User: The target is L-2-amino-thiazoline-4-carboxylic acid hydrolase from Candidatus Bathyarchaeota. What site does this 79-residue minibinder cover?

Target: MSLQSPHEFYNVYRDDPAEAKREAYRIGQRMGLAIMEEEDIEGQGLKDLSEIIECAMRQIYGEHNTIVEDGRVIISNSGFCAIMRAALTHNFSWRWIDEHLAWPCLEGLASIVRCDYELRIPSARCRGDKECIHVFELKKDK

Starting binder: MSEASKLLSEILIEAATLALKGKLTKEEKEKFEELLEEIEEKYDLTDEEREFYKFVERKIDELYSGSPATILFFEYFIQ

Folding the sequences together gives this model.
Amino acid sequence: MSLQSPHEFYNVYRDDPAEAKREAYRIGQRMGLAIMEEEDIEGQGLKDLSEIIECAMRQIYGEHNTIVEDGRVIISNSGFCAIMRAALTHNFSWRWIDEHLAWPCLEGLASIVRCDYELRIPSARCRGDKECIHVFELKKDK
Amino acid sequence: MSEASKLLSEILIEAATLALKGKLTKEEKEKFEELLEEIEEKYDLTDEEREFYKFVERKIDELYSGSPATILFFEYFIQ
């Protein structure tokens, strides 16, 4: 079995960003299934969506905030982020990893509960903003 | 990177490496907790380092419990 750290993931996929995102999405689905089983999450409502996302974010973040508001799941963090730390330690692009691994992975994870939701990133420290804000909301359509 | 941050990183990576072979033993968990205590006593941690310390402390507990989700996330995000 090969370990696929952020650095290793970048080395494998750096020349094929579309495939990177597809693989990250599949990885996220595996993580979502593991979380549902471990945490005994069985429903497909907004509460279940927020629970799976919170479980995933706890794996990466320290203290942070996850709320459900107006049909959306909103996660905010200005503190510790394991991805940020890994990027600094191994000198890889934090922005590239967020865009091609972390964000698609979160979408894949969420899709296990609600495939009609999508991820918006109105604020990201990897882009120079003051804090990270992730918003899961119903896909605009059509 | 500060000396405290380097030591915290080393604990995290070593604990994960052992846990990939099977969950941490109680003896291993206690050893890592002793190392964490030594870091806290020796260094005046910044707010940022304090958050990292708490993250590592929580990860040691999760790796001791054998959380499958924690192991999977380590494979992709934390090494």

Reply: The site is mostly helical, mixing nonpolar target residues such as Met31, Ile60 and Phe80 with polar Glu38, Gln59 and Arg85. The binder meets it mainly through helices 3 and 4. All structures and binding outcomes here come from computation, not experiment.

User: Each step alters the running best binder. What does F73M do?

Reply: It is expected to hurt, so Phe73 stays. This helix 4 ring lies against target Met31, Ile35, Ala56, Gln59 and Ile60. Methionine loses Ile35 and Ala56, suggesting that a slender, flexible chain fills the space less well.

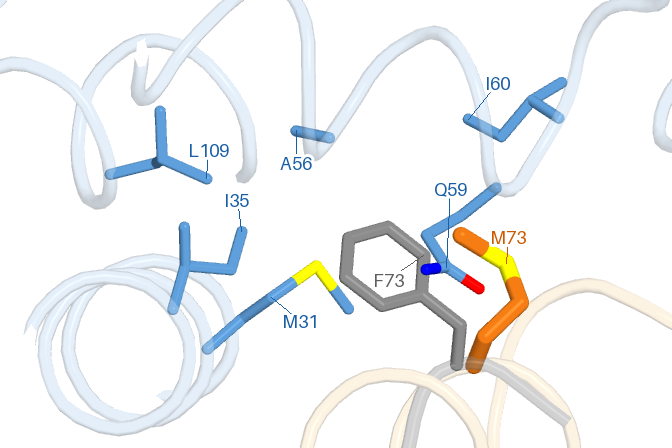
F73M near target Met31, Ile35 and Ile60, with the old side chain gray, the new one orange and target residues blue. Dashes in these pictures mark polar contacts in a single prediction; only those that persist from model to model count as bonds in the text.

User: What about F52E?

Reply: Predicted binding is improved, and the substitution is kept. In helix 3, Phe52 rests against target Phe80 and Arg85. Glutamate retains the Phe80 contact and forms a salt bridge with the arginine, the likely source of the gain.

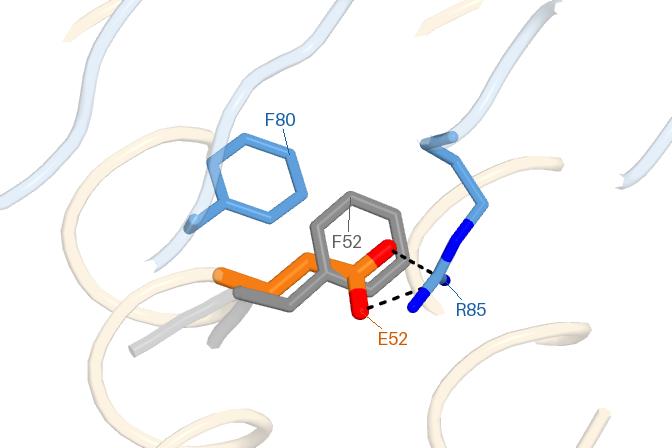
F52E beside target Phe80 and Arg85.

User: And S9T+E51Q?

Reply: The calculation favors the pair, which carries forward. In helix 1, Ser9 grazes target Arg85, while threonine also brushes target Thr89. In helix 3, Gln51 keeps the hydrogen bond to target Phe80's backbone and loses the one to target Glu63's, but removes a negative charge near that glutamate. Less repulsion may help, though neither substitution is isolated.

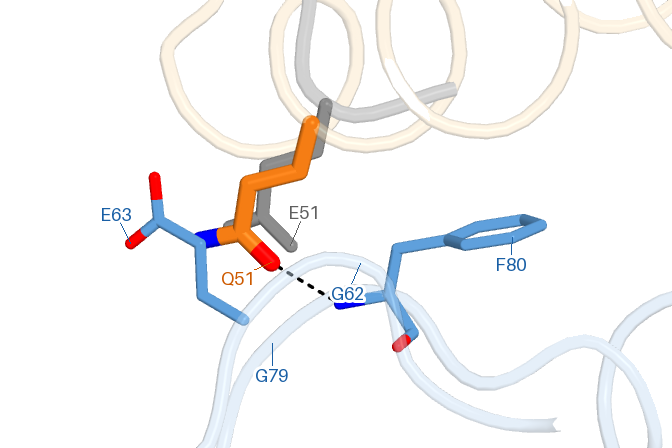
E51Q with target Glu63, Gly79 and Phe80.

User: How does E52L fare?

Reply: It gives a poorer predicted binder, so Glu52 remains. Leucine still meets target Phe80 but, like phenylalanine, cannot form a salt bridge with target Arg85. Both comparisons point to the value of negative charge here.

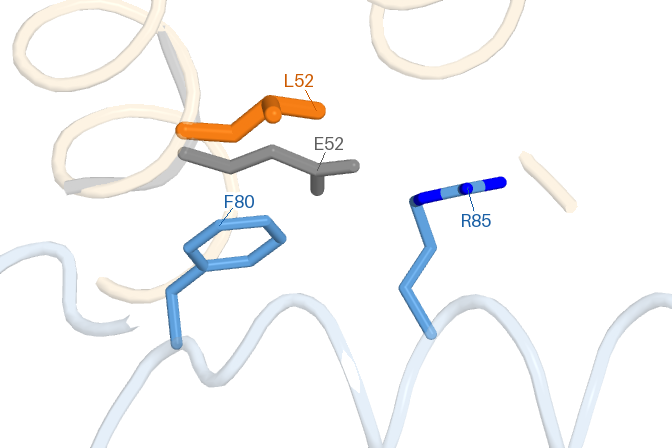
E52L beside target Phe80 and Arg85.

User: What happens with Q79S?

Reply: It is expected to help and joins the running best. The binder's terminal glutamine skims target Gln4, Ser5 and His90, and serine only the latter two, which explains little. Elsewhere, binder Thr9 gains a hydrogen bond to target Arg85 and binder Ile13 reaches target Thr89, so the benefit may be indirect.

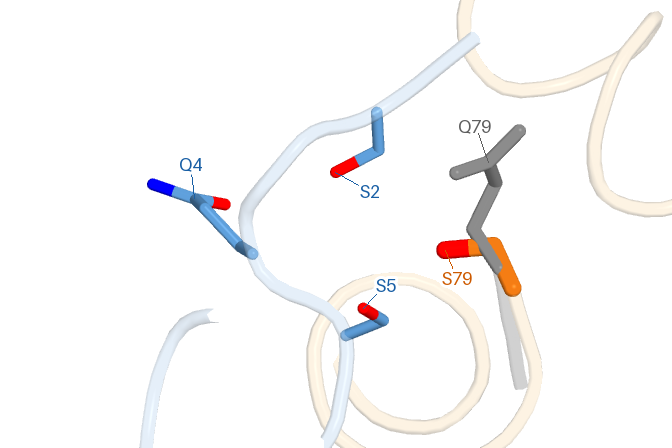
Q79S near target Ser2, Gln4 and Ser5.

User: And T9A+S67A?

Reply: Predicted binding is greatly reduced, and both are dropped. Ala9 gives up threonine's hydrogen bond to target Arg85 and its contact with target Thr89. In the loop before helix 4, Ala67 loses serine's hydrogen bond to target Glu38. Either missing hydroxyl could matter.

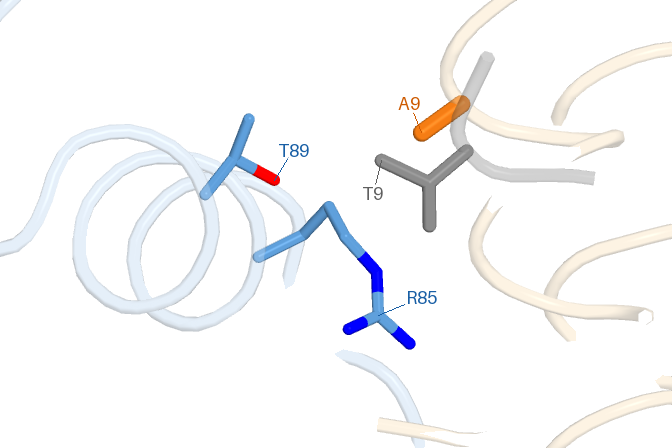
T9A with target Arg85 and Thr89.

User: What does T17N+F55H do?

Reply: This step is disfavored and set aside. Neither residue at position 17 in helix 1 contacts the target steadily. Phe55, in helix 3, spreads across target Gln59 through Gly62, Phe80 and Ala82. Histidine hydrogen-bonds to Gln59's backbone but packs only against Phe80, so lost nonpolar coverage is a plausible cause.

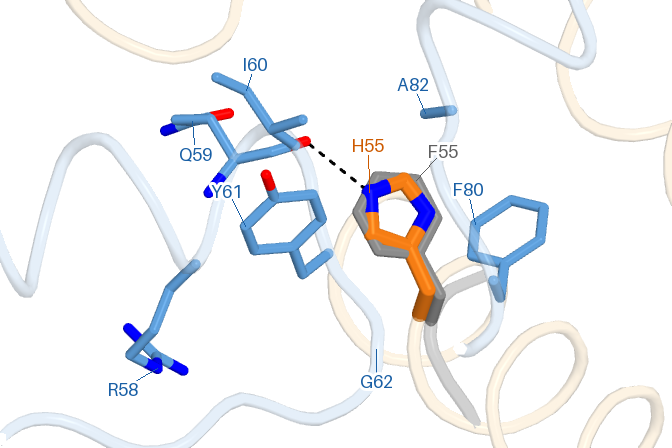
F55H among target Gln59, Ile60, Phe80 and Ala82.

User: How about P68V+A69V+E75K?

Reply: The result is a better predicted binder and becomes the running best. All three sit in helix 4. Val69 keeps alanine's backbone hydrogen bond to target Glu38 and adds packing against target Ala34, Ile35, Glu38 and Gln59. Val68 meets Glu38 more lightly than proline, while Lys75 stays against target Gln4 without glutamate's hydrogen bond. The added bulk at 69 may help, but its share cannot be separated.

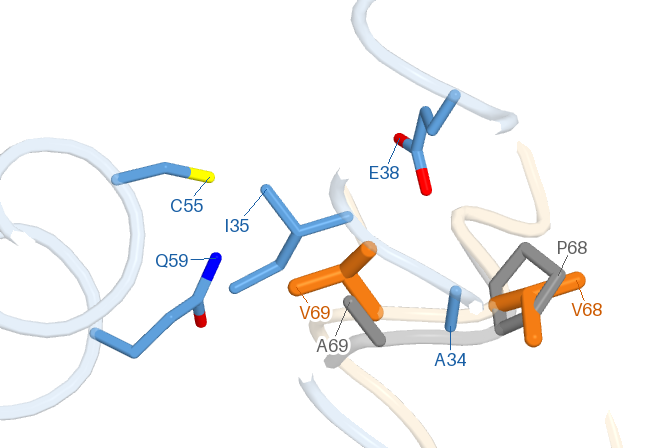
A69V and P68V near target Ala34, Ile35 and Glu38.

User: And Y76T?

Reply: Predicted binding is essentially unchanged, and Tyr76 stays in helix 4. Tyrosine contacts target Ile27 and Met31 and hydrogen-bonds to target Arg30. Threonine keeps Met31 and picks up target Leu101, perhaps offsetting the losses.

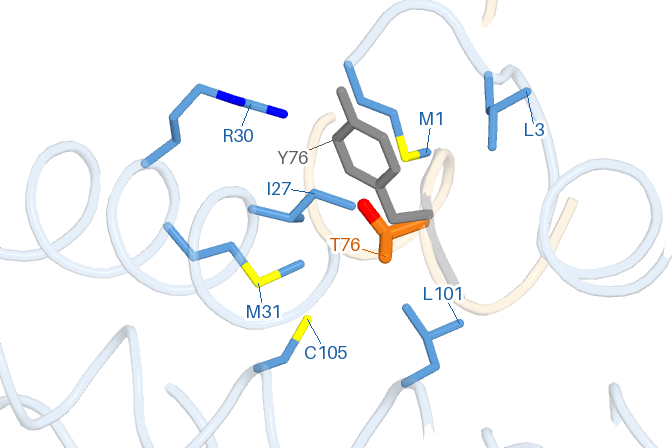
Y76T among target Ile27, Arg30, Met31 and Leu101.

User: What comes of S67K+F73L+I78V?

Reply: The calculation strongly disfavors it, so none is kept. Lys67 trades the hydrogen bond to target Glu38 for a salt bridge with target Glu39, but approaches positively charged target Arg58. Leu73 retains only target Met31. In helix 4, Val78 loosens isoleucine's contacts with target Ala82 and Ala86 and loses its backbone hydrogen bond to target His90. Repulsion and thinner packing may both contribute.

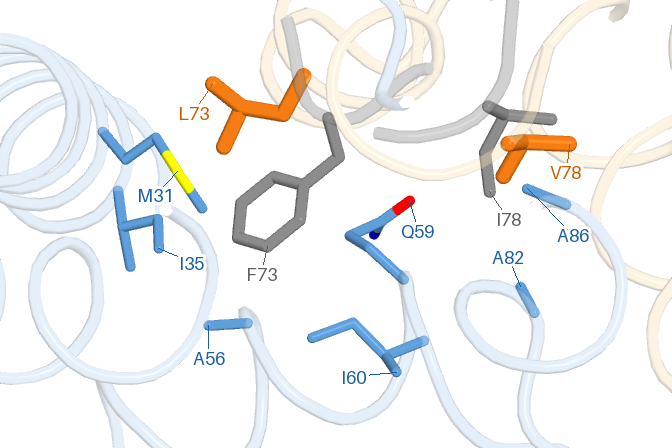
F73L and I78V with target Met31, Ile60, Ala82 and Ala86.

User: What about L72E?

Reply: It is expected to hurt and is discarded. Leu72, in helix 4, leans on target Met31, which glutamate hardly reaches. A carboxylate probably suits this nonpolar neighbor poorly.

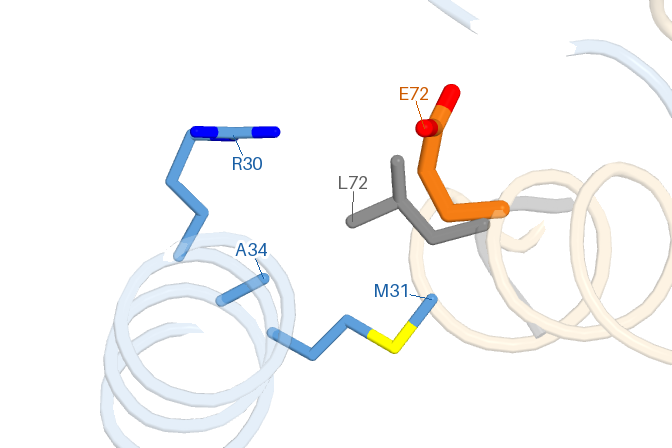
L72E near target Arg30, Met31 and Ala34.

User: And V69A+F73L?

Reply: This is a much poorer predicted binder, so the running best stands. Ala69 keeps the backbone hydrogen bond to target Glu38 but packs only against target Ile35, and Leu73 only against target Gln59. Shrinking both neighbors probably leaves their shared patch underfilled.

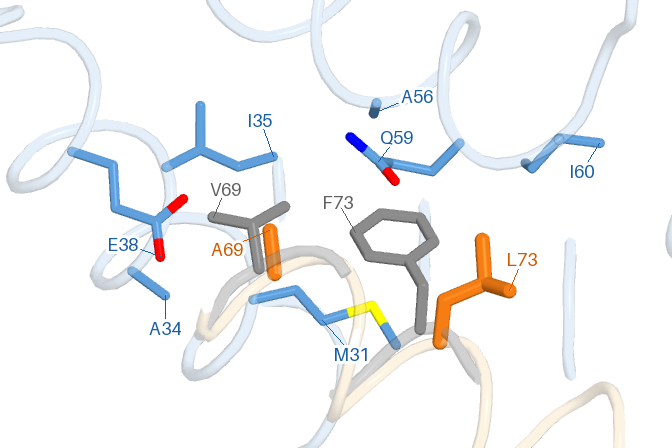
F73L and V69A with target Ile35, Glu38 and Gln59.

User: How does L12I fare?

Reply: Predicted binding is reduced, so Leu12 remains in helix 1. Its faint contact with target Phe80 disappears, as does binder Thr9's hydrogen bond to target Arg85. Branching nearer the backbone may shift how this helix sits.

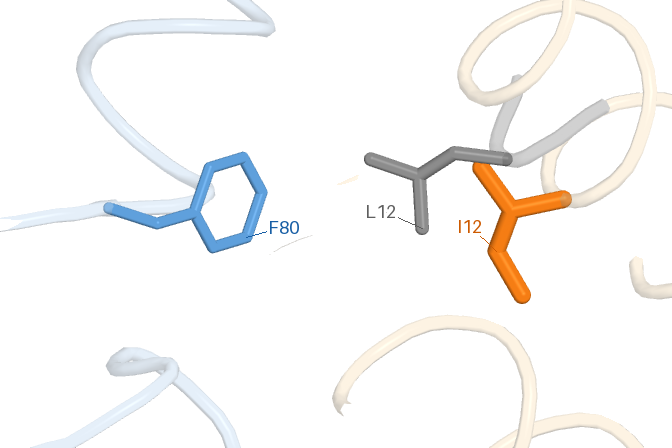
L12I near target Phe80.

User: What does E48Q+E62H+F73L do?

Reply: The combination is disfavored and left behind. In helix 3, Gln48 loosens glutamate's contacts with target Gly79 and Phe80, while position 62 only grazes target Gln59 either way. Leu73 keeps target Met31 and Gln59 but loses Ile35, Ala56 and Ile60. That echoes the earlier leucine variants without isolating the cause.

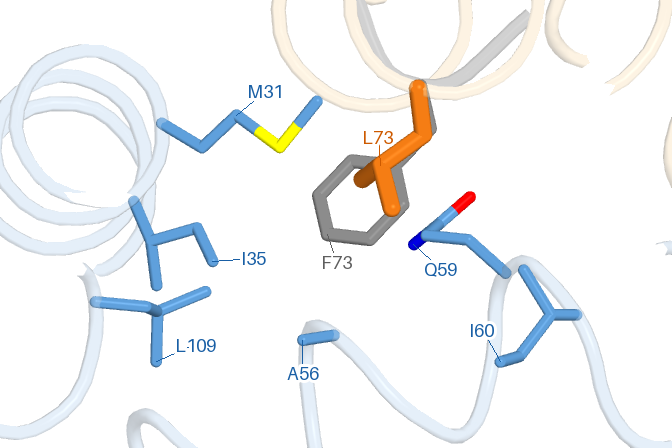
F73L among target Met31, Ile35, Ala56, Gln59 and Ile60.

User: And I13T?

Reply: It makes a poorer predicted binder and is not kept. From helix 1, Ile13 reaches target Ala86 and His90, whereas the smaller, polar threonine has no lasting contact. Binder Ile78 also loses its interactions with those residues, suggesting that the two isoleucines support each other.

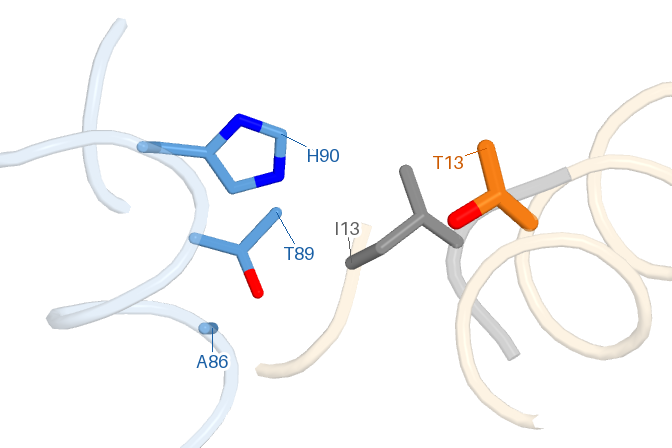
I13T with target Ala86, Thr89 and His90.

User: What about K75Y?

Reply: The calculation disfavors it, so Lys75 stays. Tyrosine keeps lysine's contact with target Gln4, adds target Leu3, and gains hydrogen bonds to target Ser2 and, backbone to backbone, Ser5. Those gains do not explain the outcome. The cost may lie elsewhere, as binder Phe73 loses target Ile35 and binder Ile78 loses target Ala86.

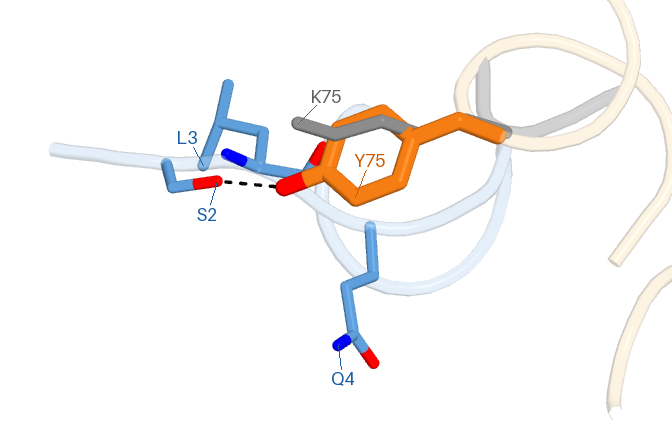
K75Y beside target Ser2, Leu3 and Gln4.

User: And Q51F+L72I+F73I?

Reply: Predicted binding is sharply reduced, and the set is dropped. Phe51 lies against target Gly62 and Glu63 but lacks glutamine's hydrogen bond to target Phe80's backbone. Ile72 keeps target Met31 and adds target Arg30, while Ile73 loses target Ile35 and Ile60. The missing hydrogen bond and the lost ring at 73 are both plausible causes.

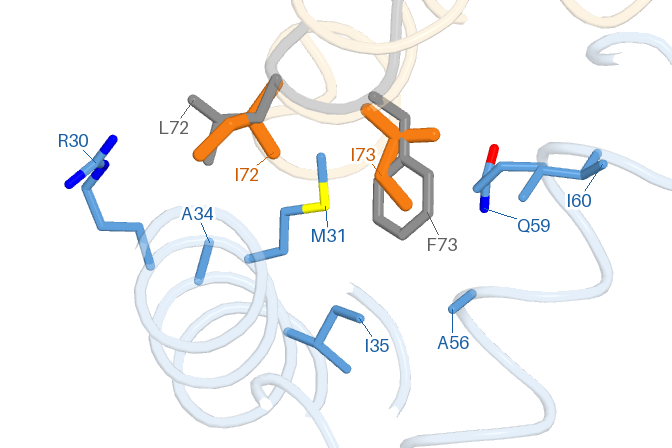
F73I and L72I near target Arg30, Met31, Ile35 and Ile60.

User: Which design is best overall?

Reply: The one carrying S9T+E51Q+F52E+P68V+A69V+E75K+Q79S is a far better predicted binder than the start, with a confidently modelled interface.

Its sequence: MSEASKLLTEILIEAATLALKGKLTKEEKEKFEELLEEIEEKYDLTDEERQEYKFVERKIDELYSGSVVTILFFKYFIS

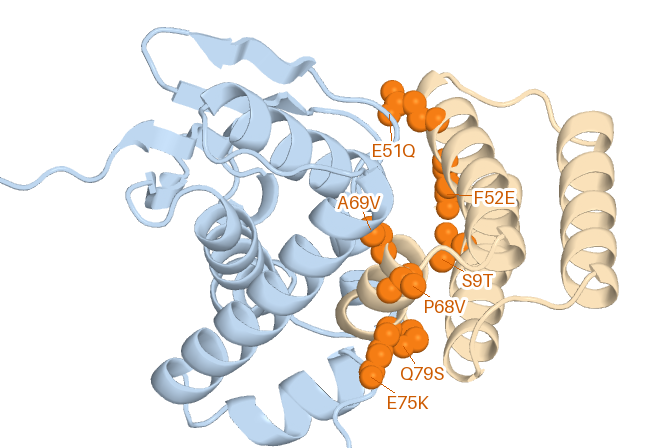
The final complex, with the target pale blue, the binder pale orange and side chains that differ from the start as orange spheres.

User: What does this target want from a binder?

Reply: The predictions favor broad nonpolar coverage: binder Phe73 and Leu72 around target Met31, and binder Ile13 against target Ala86 and His90. Combined steps also suggest keeping an aromatic ring at binder position 55, valine at 69 and isoleucine at 78. Binder Phe77 sits among target Met31, Ile83 and Leu101, but is never varied.

Among polar contacts, the calculation most clearly prefers binder Glu52 opposite target Arg85. Less directly, it supports hydroxyls at binder positions 9 and 67 and a neutral amide at 51 near target Glu63. It also favors serine over glutamine at 79 and tolerates threonine at 76.

The predictions argue against replacing the ring at 73, putting an acid at 72, making 52 nonpolar, swapping Leu12 for isoleucine, or adding peripheral contacts at the expense of central packing.